Our target was a DUF424 domain-containing protein from Archaea: MIAKIHEIDYRTILAVCDKEHLGKEFEEGEIFFKVSERFYKGKEVTKKELEELLQQADSINLFGNKCVEVALNQKLISEKNIILIKGIKHAQIYRV

We started from this antibody Fv, numbered sequentially along each chain: VH: EVQLVESGGGLVKPGGSLKLSCAASGFTFSKFNMSWVRQTPEKRLELVAHITDDGSIKYYPDTVKGRFTISRDNAKNTLYLQMSSLKSEDTAMYYCTRHLLFLDAFEYWGQGTTLTVSS VL: DIVMTQSHKFMSTSVGDRVSITCKASQDISFFLAWYQQRPGQSPKLLIYSADERYTGVPDRFTGSGSGTDFTFTISSVQAEDLAVYYCQQYYSRTATFGGGTKLEIK

Nothing here was measured; every structure and every effect on binding is a computed prediction.

The first candidate, heavy-chain I57L in CDR-H2, ranked about level with the start, which remained our working design. Leucine lay against target Tyr94 and Val96 just as isoleucine had, so this hydrophobic patch seemed to accept either shape.

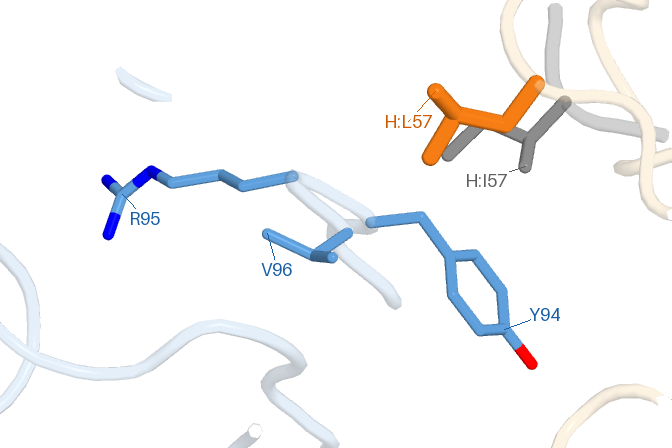
Heavy-chain I57L, with the old side chain in gray, the new one in orange, and target Tyr94, Arg95 and Val96 in blue. Dashes in these pictures mark polar contacts in a single prediction; the text follows the consensus of the predictions, so the two can differ.

Light-chain E53D, in CDR-L2, left predicted binding essentially unchanged and was not kept. Aspartate is one methylene shorter than glutamate, yet it still formed the salt bridge with target Lys34.

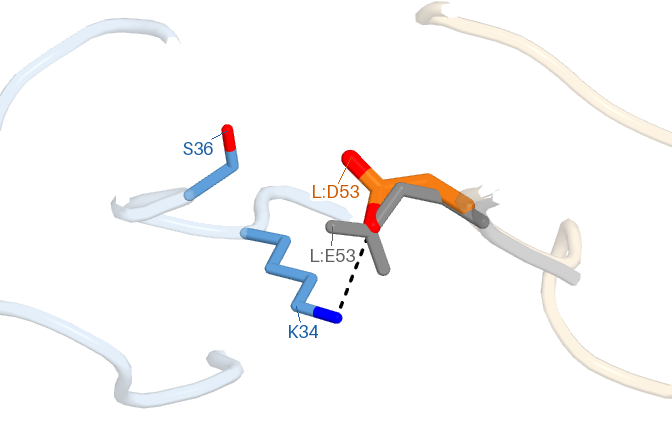
Light-chain E53D beside target Lys34 and Ser36.

Heavy-chain R98Q, at the base of CDR-H3, brought a large predicted loss and was dropped. Arginine had donated a hydrogen bond to the backbone of target Glu30. With glutamine, the antibody could not be placed reliably on the target, so we had no new contacts to compare. Arginine's reach and positive charge may both have mattered beside that acidic residue.

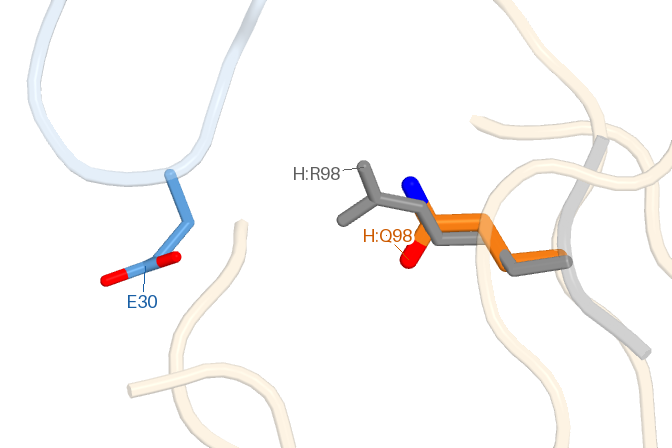
Heavy-chain R98Q with target Glu30.

Heavy-chain D54L, in CDR-H2, was predicted to improve binding and entered the working design. Aspartate had made no consistent contact, and leucine only grazed target Asn81. Elsewhere, heavy-chain Ile57 reached target Arg95 and the backbone of light-chain Tyr92 hydrogen-bonded to target Arg11, while heavy-chain Phe102 lost touch with target Ala91. These shifts offered no clear explanation, though removing a charge at the rim may have lowered the cost of shedding water.

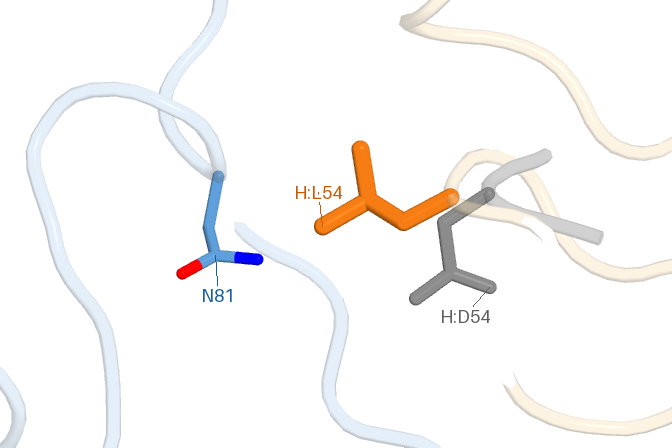
Heavy-chain D54L near target Asn81.

Heavy-chain F32L, in CDR-H1, ranked far lower, so phenylalanine stayed. Leucine actually rested against target Ile31, which the ring had only brushed, so the local contact did not explain the loss. Farther away, light-chain Arg94 gained contacts, but heavy-chain Asn33 and Ile57 lost their packing against target Tyr94 and Arg95, and light-chain Thr56 lost a hydrogen bond to target Glu27. Perhaps the ring had supported the antibody's own loops.

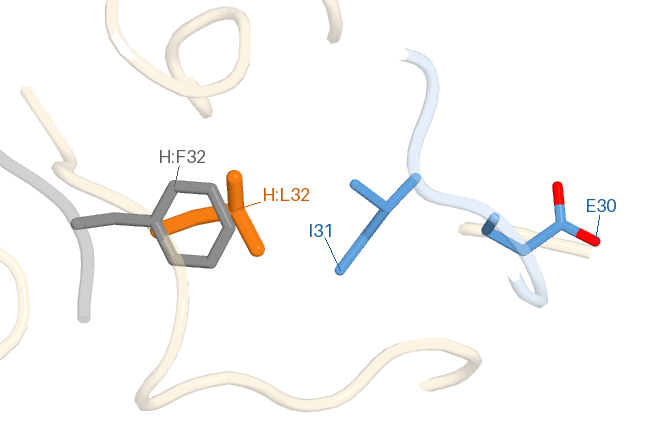
Heavy-chain F32L beside target Glu30 and Ile31.

Heavy-chain F102P, in CDR-H3, gave a predicted gain and was carried forward. Phenylalanine had lain among target Ile13, Phe39, Ile60, Asn61, Gln92 and Tyr94, with a backbone hydrogen bond to Gln92. Proline kept target Phe39 and Asn61 and added Phe33 and Tyr40. Meanwhile, heavy-chain Lys31 hydrogen-bonded to the backbone of target Glu79, and heavy-chain Phe32 and Leu101 settled against target Ile31 and Ile83, although light-chain Tyr92 lost its bond to target Arg11. Proline sits well against aromatic rings and also stiffens a loop; either property could have helped.

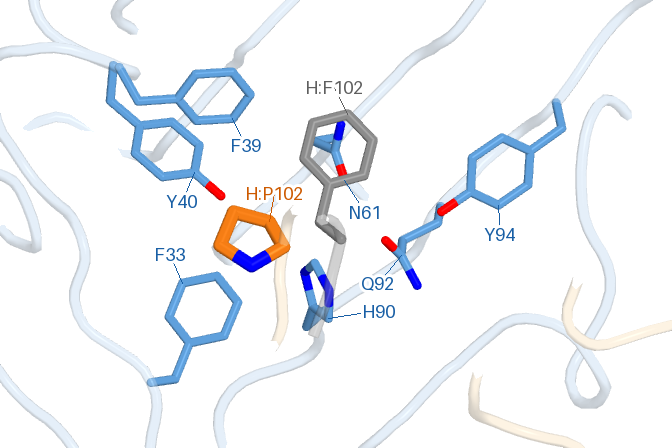
Heavy-chain F102P among target Phe33, Phe39, Tyr40, Asn61, His90, Gln92 and Tyr94.

The next candidate combined heavy-chain T52I with light-chain F32W, E53D and T95V. It ranked about the same, and none of these was adopted. In CDR-H2, isoleucine touched target Tyr94 as threonine had; in CDR-L1, tryptophan covered target Ile8 and Phe39 as phenylalanine had. The salt bridge to target Lys34 survived, and light-chain position 95, in CDR-L3, made no lasting contact either way.

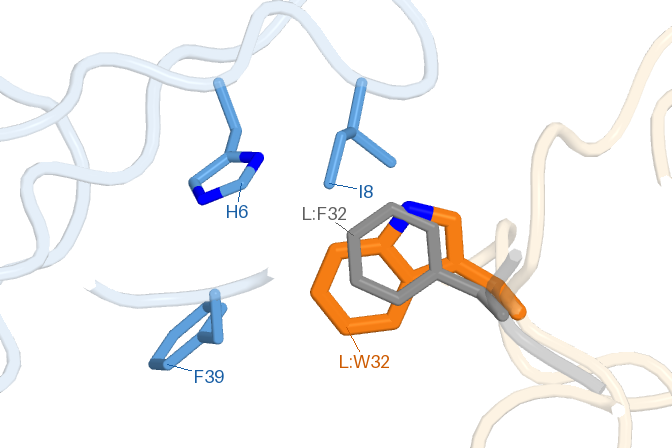
Light-chain F32W with target His6, Ile8 and Phe39.

Light-chain E53D then returned alone, on the updated working design, and again made no appreciable predicted difference. Aspartate now paired with target Arg38 as well as Lys34, but exposed salt bridges compete with water and often add little. Glutamate stayed.

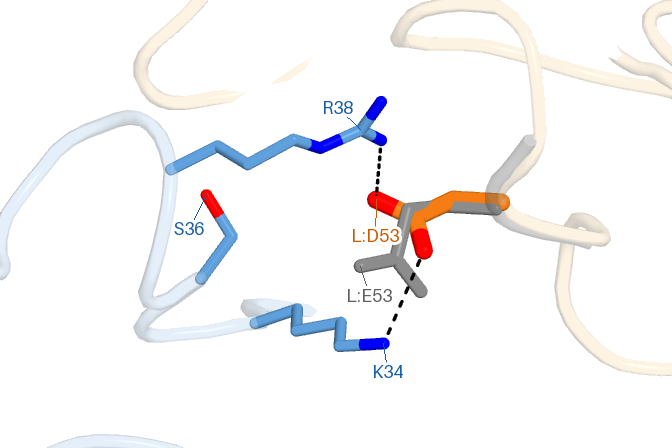
Light-chain E53D with target Lys34, Ser36 and Arg38.

Heavy-chain Y108F, in CDR-H3, was predicted to be neutral and was set aside. Removing the hydroxyl removed a hydrogen bond to the backbone of target Glu30, leaving only a glancing contact. That bond appeared dispensable.

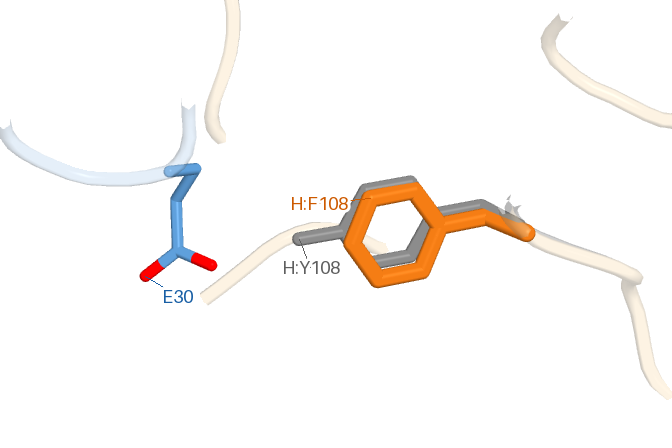
Heavy-chain Y108F near target Glu30.

Heavy-chain N33S, in CDR-H1, ranked alongside the working design without replacing it. Asparagine had both leaned on target Tyr94 and hydrogen-bonded to it. The smaller serine kept only the bond, suggesting that the packing contributed little.

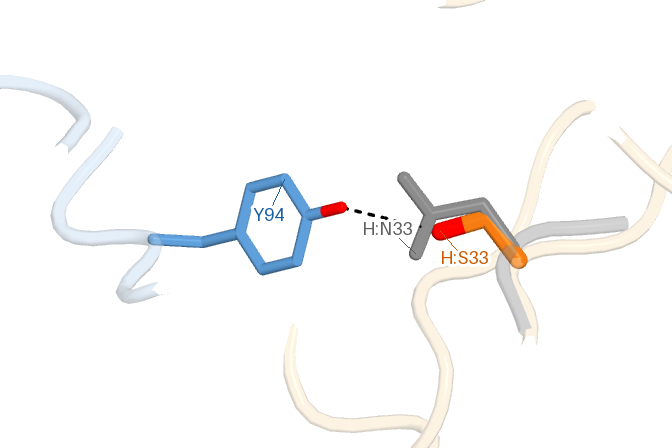
Heavy-chain N33S beside target Tyr94.

Light-chain T56P, in CDR-L2, produced neither a predicted gain nor a loss, and threonine remained. Proline preserved the packing against target Glu27 and Phe32 but gave up the hydrogen bond to Glu27. The bond from heavy-chain Tyr108 to target Glu30 also disappeared, again without evident cost.

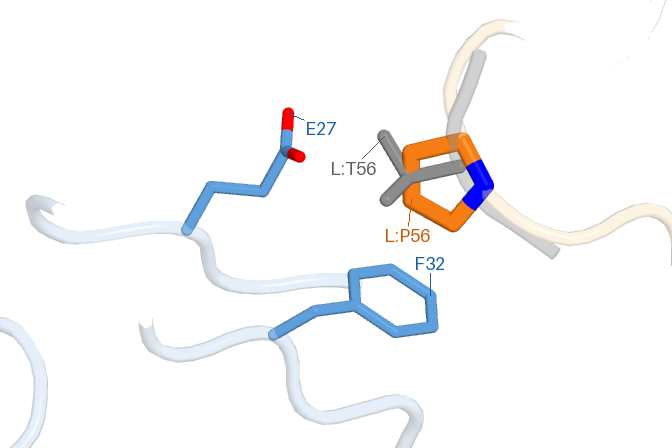
Light-chain T56P with target Glu27 and Phe32.

Heavy-chain P102F, together with light-chain S30D, E53D and T95V, was predicted to impair binding and was discarded. The restored phenylalanine made backbone hydrogen bonds to target Gln92 and Tyr94 but lacked proline's contacts with target Phe33 and Tyr40. Light-chain positions 30 and 95 had no stable contacts before or after, and position 53 kept its salt bridge. Given the earlier result for F102P alone, the reversal was the likeliest cause, although this candidate did not isolate it.

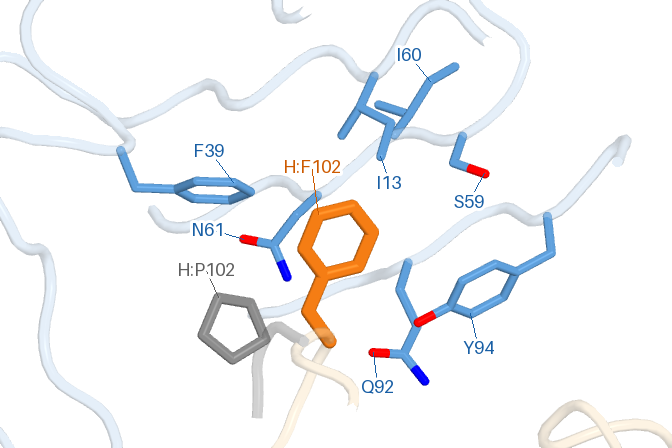
Heavy-chain P102F among target Ile13, Phe39, Ser59, Ile60, Asn61, Gln92 and Tyr94.

Heavy-chain I57L with light-chain F32Y, Y49P and D52Y ranked far lower, leaving the working design as it was. The whole antibody sat differently. Heavy-chain residue 57 moved from target Tyr94 and Val96 to Phe32 and Lys34, while light-chain residue 32 moved from target Ile8 and Phe39 to Ile83 and Gln92. Light-chain framework residue 49 left target Phe32 for Tyr94, and light-chain residue 52 lost its salt bridge to target Arg38. Losing that charge pair, or putting proline into the framework, could have upset the fit, but we could not separate the substitutions.

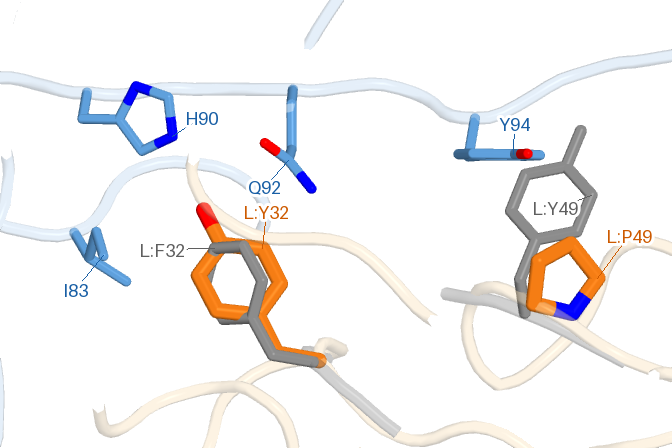
Light-chain F32Y and Y49P, with the old binder laid onto the new pose, near target Ile83, His90, Gln92 and Tyr94.

Heavy-chain N33P and I57L with light-chain E53D and Y91F ranked higher and became the working design. Heavy-chain Pro33 gave up the hydrogen bond to target Tyr94 and only skimmed that residue and Gln92. Heavy-chain Leu57 held target Tyr94 but not Val96. Light-chain Asp53 still paired with target Lys34, and light-chain position 91, in CDR-L3, remained without a regular partner. Elsewhere, heavy-chain Phe32 met target Ile83, and light-chain Arg94 met target Tyr94. Since I57L and E53D had been neutral alone, loop shaping by the other two was plausible, but the credit belonged to the set.

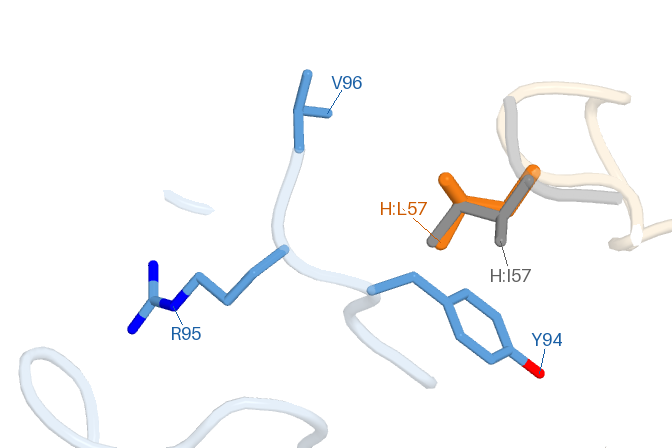
Heavy-chain I57L with target Tyr94, Arg95 and Val96.

Light-chain T56L left the ranking about where it was and was not retained. Like proline, leucine lay against target Glu27 and Phe32 without threonine's hydrogen bond. Light-chain Asp53 gained a salt bridge to target Arg38, while CDR-H3 lost a contact with target His90 and a backbone bond to target Gln92.

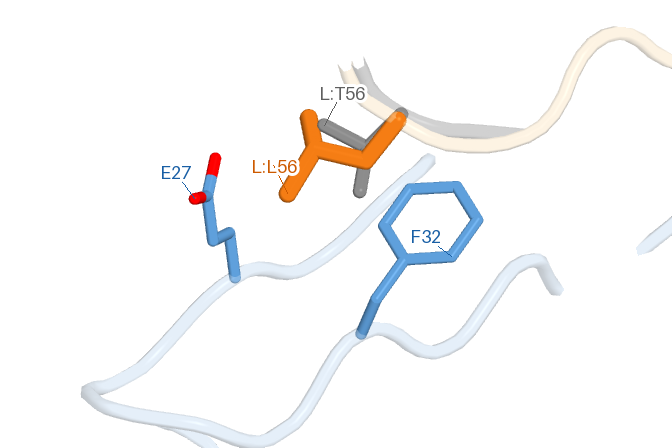
Light-chain T56L beside target Glu27 and Phe32.

The best design overall therefore carried heavy-chain N33P, D54L, I57L and F102P with light-chain E53D and Y91F. It ranked far higher than the start, with a confidently predicted interface, and this was its sequence: VH: EVQLVESGGGLVKPGGSLKLSCAASGFTFSKFPMSWVRQTPEKRLELVAHITDLGSLKYYPDTVKGRFTISRDNAKNTLYLQMSSLKSEDTAMYYCTRHLLPLDAFEYWGQGTTLTVSS VL: DIVMTQSHKFMSTSVGDRVSITCKASQDISFFLAWYQQRPGQSPKLLIYSADDRYTGVPDRFTGSGSGTDFTFTISSVQAEDLAVYYCQQFYSRTATFGGGTKLEIK

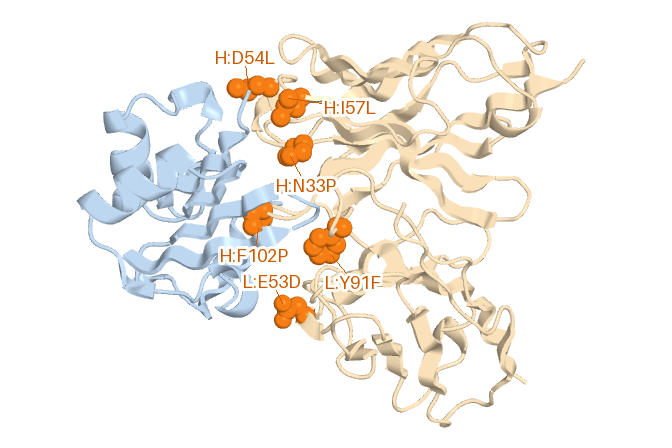
The whole final complex, with the target in pale blue, the binder in pale orange, and side chains that differ from the start as orange spheres.

So what did this target want? At the center, the predictions favored a compact, hydrophobic CDR-H3: heavy-chain Pro102 against target Phe33, Phe39 and Tyr40, with heavy-chain Leu101 alongside. On the heavy chain they also favored arginine at 98 facing target Glu30, phenylalanine at 32, and leucine over aspartate at 54, while either isoleucine or leucine at 57 covered target Tyr94.

On the light chain, the favored design set aromatics at 31 and 32 against target Phe39, tyrosines at 49 and 55 against target Phe32, and acidic residues at 52 and 53 opposite target Arg38 and Lys34, though most of these were never tested singly. Side-chain hydrogen bonds from heavy-chain 33 and 108 and light-chain 56 appeared optional. The predictions argued against glutamine at heavy-chain 98, leucine at heavy-chain 32, and the combination that included a framework proline at light-chain 49 and removal of the acid at light-chain 52.